Target, a helix-hairpin-helix domain-containing protein from Actinomycetota: MKKPKKSNQDLDISQAELDRYESLDREWREYGISAPARRALVDAKLYKVSDLRKISQSDLEDLHGMGKSAVARLKVLMNAKKIKFLP

Starting nanobody, numbered sequentially along the chain: QVQLQESGGGLVQPGGSLRLSCAASGLTFSGVVASWYRQAPGKERELVATTFGPGGITQYADSVKGRFTISRDNAKNTVSLQMNSLKPEDTAVYYCNLKRDYYAGSDEYWGQGTQVTVSS

Folding the sequences together gives this model.
Amino acid sequence: MKKPKKSNQDLDISQAELDRYESLDREWREYGISAPARRALVDAKLYKVSDLRKISQSDLEDLHGMGKSAVARLKVLMNAKKIKFLP
Amino acid sequence: QVQLQESGGGLVQPGGSLRLSCAASGLTFSGVVASWYRQAPGKERELVATTFGPGGITQYADSVKGRFTISRDNAKNTVSLQMNSLKPEDTAVYYCNLKRDYYAGSDEYWGQGTQVTVSS
Repeated sequence: MKKPKKSNQDLDISQAELDRYESLDREWREYGISAPARRALVDAKLYKVSDLRKISQSDLEDLHGMGKSAVARLKVLMNAKKIKFLP
Repeated sequence: QVQLQESGGGLVQPGGSLRLSCAASGLTFSGVVASWYRQAPGKERELVATTFGPGGITQYADSVKGRFTISRDNAKNTVSLQMNSLKPEDTAVYYCNLKRDYYAGSDEYWGQGTQVTVSS
């Protein structure tokens, strides 16, 4: 009747860390950027599409969790907003 | 619980038009990437069109650019694919795909598929 074995199987990431990322990644979430890519962007202090002016394409591609499909989507989004990477 | 209902497939002559629709329930569209895929007999499933973001940014396979238009209606939770100037090579089963990523996982949903046949 007891359920002492409830939910020891928490996420690999704490609730406090989830709350932090979710407080910072709203613009990325609205554009459907993948969770690994959103974490990478937030860790690099990039919170808005316009912040991509602050990083080169090669440095973005080297971020942990930044896959090819995420880069391609970010580039489509940047083109729509006329934003360019740092040279 | 998310449910997808696809409609709009059928038989059409070359040069004709069809409009596919995918109605979703149990899901808000914020952060959802919506796509149409197709699979012809003996071929791998291929991406046809994608829409994402608040402004409805779109991407298309080269083979359908200028002929197909993906759109979404966030009030109705519906994704549509308008297919004009249809060719026999567009014959395939078309699948609606919705995806949303969370930090602790992702949700991906597929429709059952709707047959489009372009033949004289």

All structures and changes in binding described here are computational predictions that have not been checked by measurement.

## Candidate 1

S30H+V33G, both in CDR1, lowers predicted affinity, and the starting design remains the running best. Binder S30 only grazes target E30, while binder V33 rests against target G32 and R73. The variant has no reliable pose. Glycine may remove useful packing and loosen the loop, but its effect cannot be separated from that of the histidine.

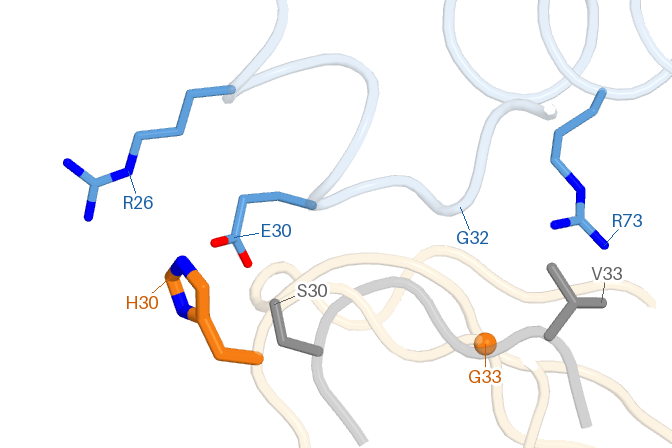
S30H and V33G near target R26, E30, G32 and R73, with old side chains gray, new ones orange and target residues blue. Each close-up shows one of several predicted models, with close polar atoms joined by dashes; the text counts only contacts that most of the models share.

## Candidate 2

With G31F+D101Y+Y103R, predicted affinity is higher, and all three mutations enter the running best. The pose shifts. In CDR1, F31 lies against target R26, R29 and E30, where glycine made little contact. In CDR3, D101 touched target S34 and A35 and made a backbone hydrogen bond to R38. Y101 instead packs against target G32 and I33, hydrogen-bonding to the G32 backbone and to R73.

Binder Y103 covered a broad patch and hydrogen-bonded to target D25. R103 keeps contact with target L18, E22 and R38, forms salt bridges with D19 and E22, and hydrogen-bonds to Q15, as suits a cation beside an acidic helix. Binder G53 and Y102 also gain backbone hydrogen bonds, to target E30 and R38 respectively. No single mutation can be credited from this comparison.

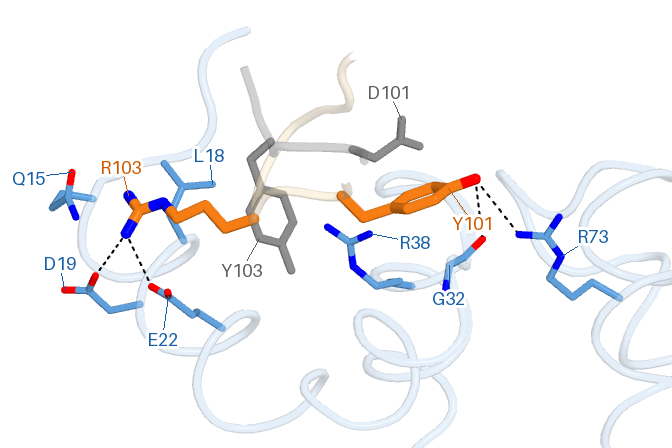
Y103R and D101Y with target Q15, D19, E22, G32 and R73, the old binder laid onto the new pose.

## Candidate 3

F31G+G55D+R103Y is less likely to bind, by the model, and is not kept. In CDR2, D55 adds a hydrogen bond to target Y31 and a salt bridge with K81. However, glycine at binder position 31 gives up the phenylalanine's packing, and Y103 loses the links to target Q15 and D19 and the charge pairing with E22. These losses plausibly outweigh the new contacts.

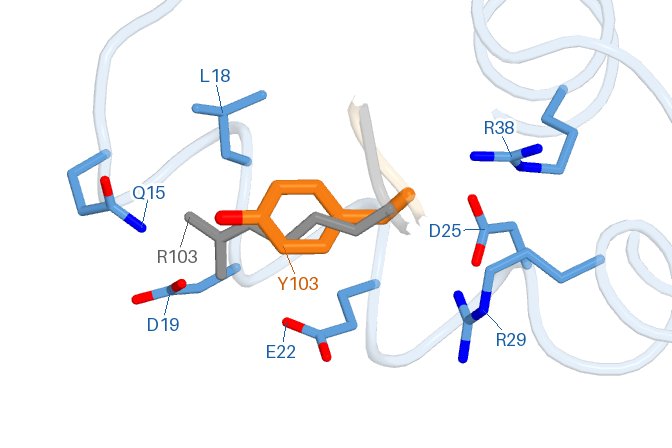
R103Y with target Q15, L18, D19, E22 and R38.

## Candidate 4

For F52W+G53M+T58V, all in CDR2, predicted affinity is much lower, and no dependable pose emerges. In the running best, F52 sits against target Y31, R73 and L77, G53 bonds backbone to backbone with target E30, and T58 has no lasting contact. Enlarging two adjacent interface residues may crowd this close approach.

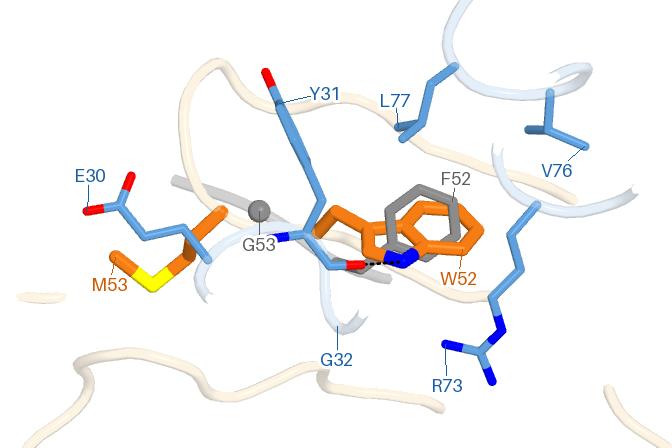
F52W and G53M near target E30, Y31, R73 and L77.

## Candidate 5

F31R+I57L makes binding much less likely in the model, which cannot place the variant with confidence. Arginine would put a positive charge where binder F31 meets target R26 and R29. Leucine changes the branching of CDR2's I57, which lies against target Y31, L77, A80 and K81. Either repulsion or altered shape could be responsible.

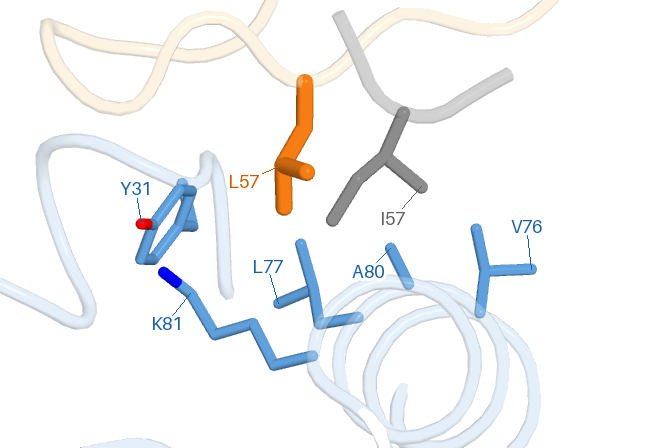
I57L near target Y31, L77, A80 and K81.

## Candidate 6

R103Y alone lowers predicted affinity. The tyrosine lies against target L18, Y21 and E22 and retains the backbone hydrogen bond to R38, but the salt bridges with D19 and E22 and the bond to Q15 disappear. Binder Y101 also loses touch with target I33. This isolated reversion supports keeping arginine, probably because aromatic packing cannot replace charge pairing here.

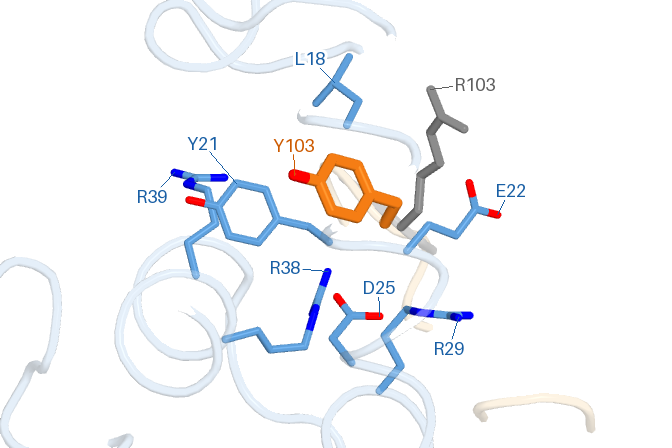
R103Y with target L18, Y21, E22 and R38.

## Candidate 7

Predicted affinity falls sharply with V33R, and the variant has no credible pose. In the running best, this CDR1 valine only brushes target Y31, G32 and R73. A long cationic side chain may be too large for the space, and it would also lie near the positive charge of target R73.

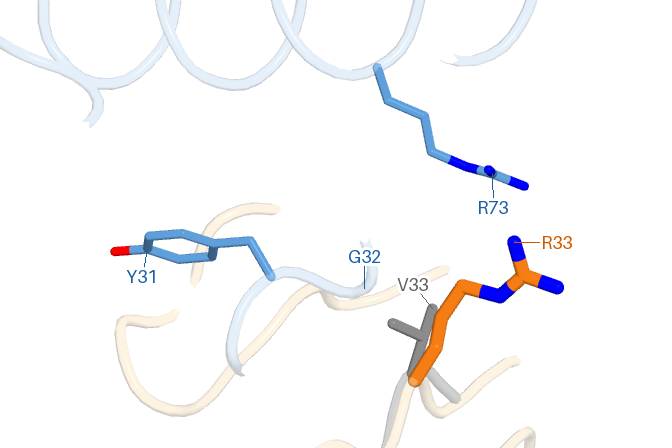
V33R near target Y31, G32 and R73.

## Candidate 8

I57V is more likely to bind, by the model, and becomes the running best. Shorter by one carbon, valine keeps the hydrophobic contact with target L77 and A80 but no longer reaches Y31 or K81. Binder Y101 gains a backbone hydrogen bond to target R29. The smaller side chain may let the binder settle more comfortably, although the contacts do not establish this.

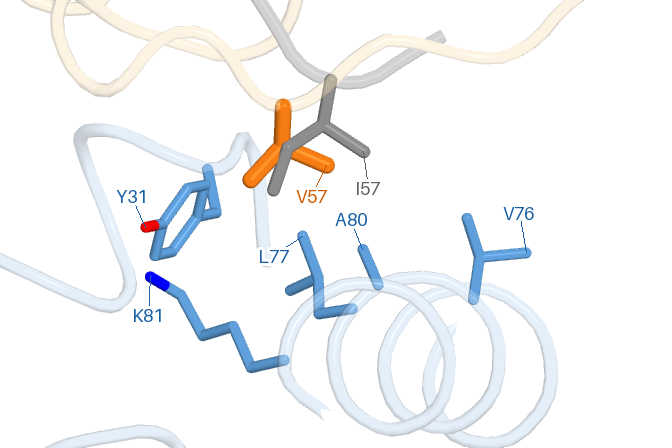
I57V with target Y31, L77, A80 and K81.

## Candidate 9

G53R gives much lower predicted affinity. In the running best, this CDR2 glycine makes only light contact with target E30. Arginine forms a salt bridge with that residue and both packs against and hydrogen-bonds to target Y31, but it also comes close to the like charge of K81. Repulsion, or the loss of glycine's compactness and backbone freedom, may cost more than the added bonds return.

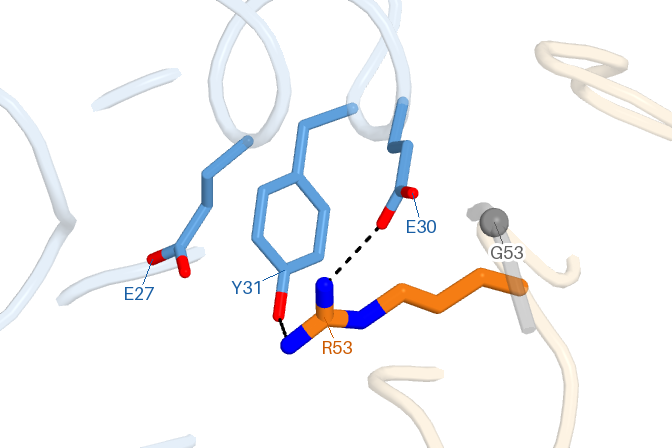
G53R with target E27, E30 and Y31.

## Candidate 10

With V33E+Y102L+A104V, the binder is much less likely to bind, by the model. E33 in CDR1 forms a salt bridge with target R73. In CDR3, L102 preserves the backbone hydrogen bond to target R38, and V104 touches target D10, whereas alanine skimmed A35 and R38. The contacts do not explain the decline, though stripping water from the glutamate or removing the tyrosine ring could contribute.

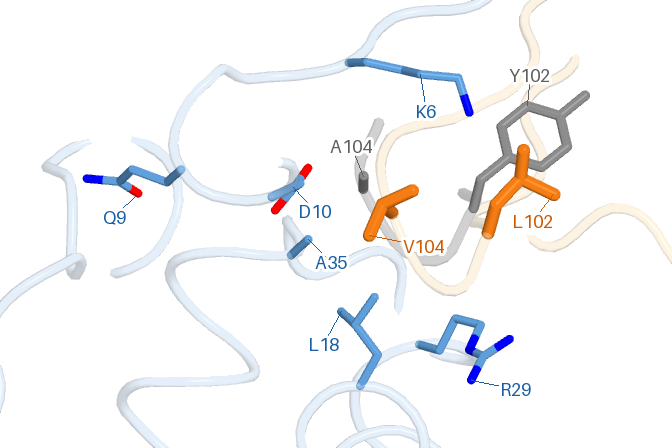
A104V and Y102L with target D10, L18, R29 and A35.

## Candidate 11

F31V on its own greatly reduces predicted affinity and leaves the pose uncertain. Binder F31 spans target R26, R29 and E30, whose long side chains offer a surface for a flat ring. Valine is also hydrophobic but is short and branched, suggesting that reach or aromatic character matters at this CDR1 position.

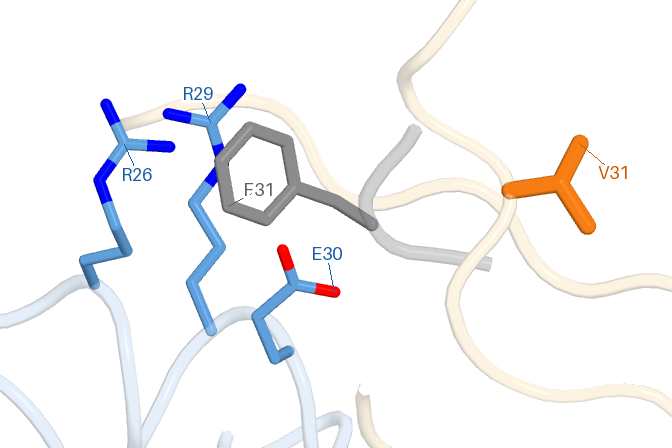
F31V near target R26, R29 and E30, the variant laid onto the earlier pose.

## Candidate 12

The model makes F52R much less likely to bind and finds no convincing placement for it. The CDR2 phenylalanine normally fits against target Y31, R73 and L77. Arginine would bring charge into this largely nonpolar contact, next to another arginine, which probably makes it a poor substitute for the ring.

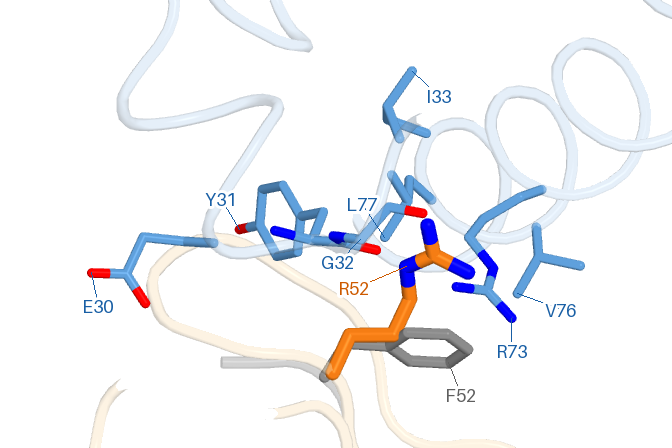
F52R near target Y31, R73 and L77, the variant laid onto the earlier pose.

## Candidate 13

For F31G+Y101D, which restores two starting residues, predicted affinity is far lower and no reliable pose is found. The pair removes both the CDR1 ring against target R26, R29 and E30 and the CDR3 ring against target G32 and I33. The shifted pose may depend on these aromatics, but this candidate does not separate their contributions.

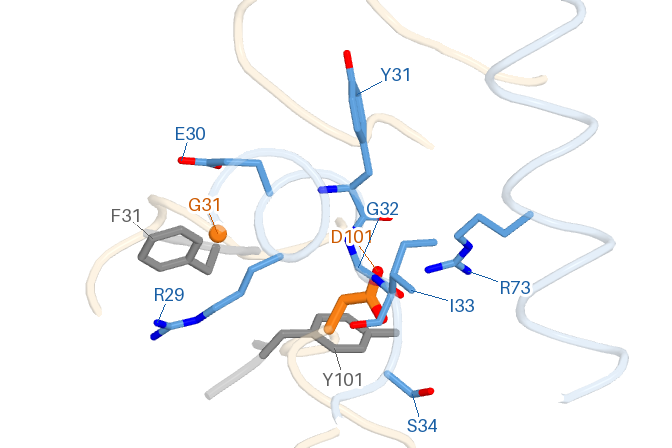
Y101D and F31G near target R29, E30, G32 and I33, the variant laid onto the earlier pose.

## Candidate 14

G55D+A104S raises predicted affinity, and both mutations join the running best. Where glycine had no persistent contact, D55 in CDR2 packs against and hydrogen-bonds to target Y31 and pairs with K81. S104 in CDR3 stays peripheral, much like alanine. Binder F52 gains contact with target V76, and binder P54 with target Y31.

The aspartate's complementary charge is the likelier explanation, although it is never tested alone. It makes the same contacts in candidate 3, where the accompanying reversions may mask a benefit.

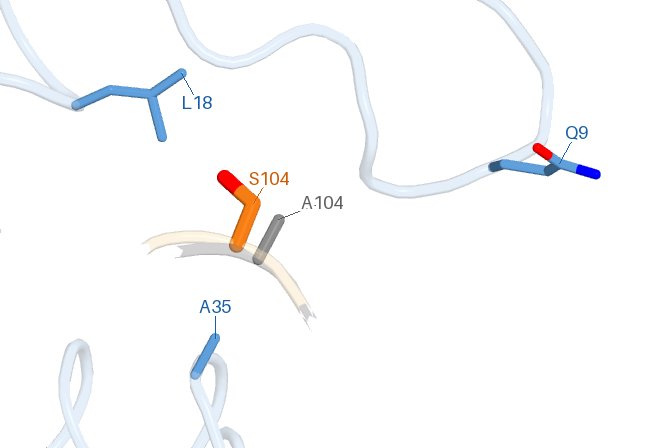
A104S with target Q9, L18 and A35.

## Candidate 15

G53F+Y101L+Y102W is far less likely to bind, by the model, and its pose is unresolved. In the running best, all three binder positions make hydrogen bonds involving backbone atoms: G53 to target E30, Y101 to R29 and G32, and Y102 to R38. Added bulk at 53 or 102 could disturb this arrangement, while leucine lacks the ring and hydroxyl of Y101.

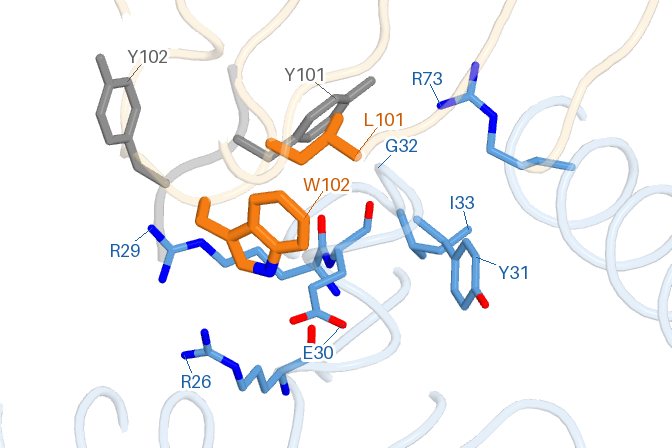
Y102W and Y101L near target R29, G32 and I33, the variant laid onto the earlier pose.

## Candidate 16

Predicted affinity is much lower for G53P+V57T+S104D, which yields no trustworthy pose. Proline restricts the CDR2 backbone and lacks an amide hydrogen, potentially disrupting the bond to target E30. Threonine brings a hydroxyl to the nonpolar contact with target L77 and A80, and aspartate adds charge where binder S104 hardly meets the target. The individual effects remain unknown.

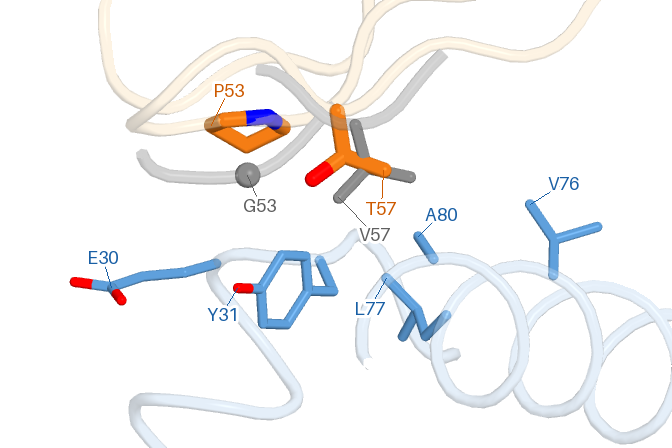
V57T and G53P near target E30, L77 and A80, the variant laid onto the earlier pose.

## Candidate 17

S106Y lowers predicted affinity and is not kept. Neither side chain at this CDR3 position makes sustained contact with the target. Nevertheless, binder Y101 loses its bond to target R29 and its packing against I33, and binder R103 loses its bond to target Q15. The effect is probably indirect, through the shape of the loop.

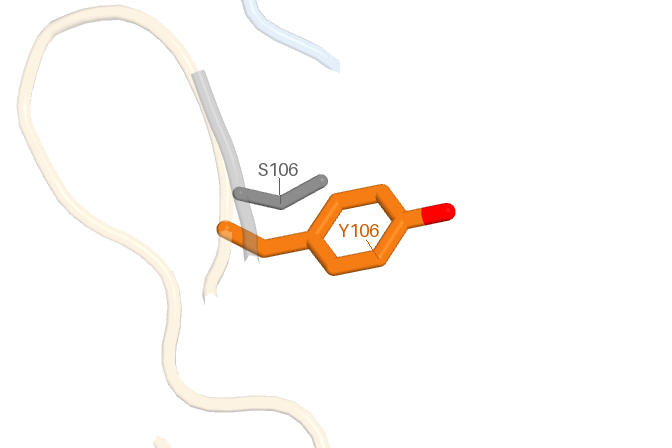
S106Y, with no target residue close enough to be drawn.

## Final design and target preferences

The best design overall is candidate 14, which carries G31F+G55D+V57V's parent mutation I57V+D101Y+Y103R+A104S. Its modelled interface is confident, and its predicted affinity is much higher than that of the starting nanobody.

Final sequence: QVQLQESGGGLVQPGGSLRLSCAASGLTFSFVVASWYRQAPGKERELVATTFGPDGVTQYADSVKGRFTISRDNAKNTVSLQMNSLKPEDTAVYYCNLKRYYRSGSDEYWGQGTQVTVSS

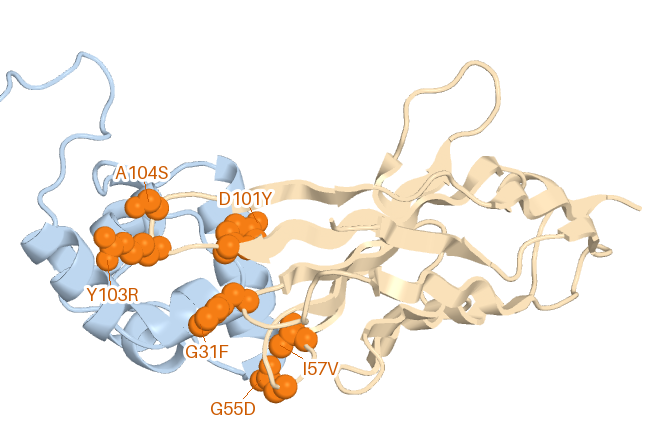
The final complex, with the target pale blue, the binder pale orange and side chains that differ from the start as orange spheres.

The predictions favor aromatic packing around the target's R26 to I33 segment, with binder F31 against R26, R29 and E30, Y101 against G32 and I33, and F52 between Y31 and the helix bearing R73, V76 and L77. Along that helix, they favor compact nonpolar valine over isoleucine at binder position 57. Complementary charges flank this center: binder R103 meets target D19 and E22, and binder D55 meets target K81. Single mutations support F31, F52, G53, V57 and R103, whereas the evidence for Y101 and D55 comes from combinations.

The model also favors keeping valine at binder position 33 and glycine at 53, whose backbone bonds to target E30. It disfavors arginine at 33, 52 or 53, all near the target's R73 or K81, as well as loss of the ring at 31 and tyrosine at 106. A new salt bridge alone does not ensure higher predicted affinity, so each charge needs to suit both the available space and its neighbors.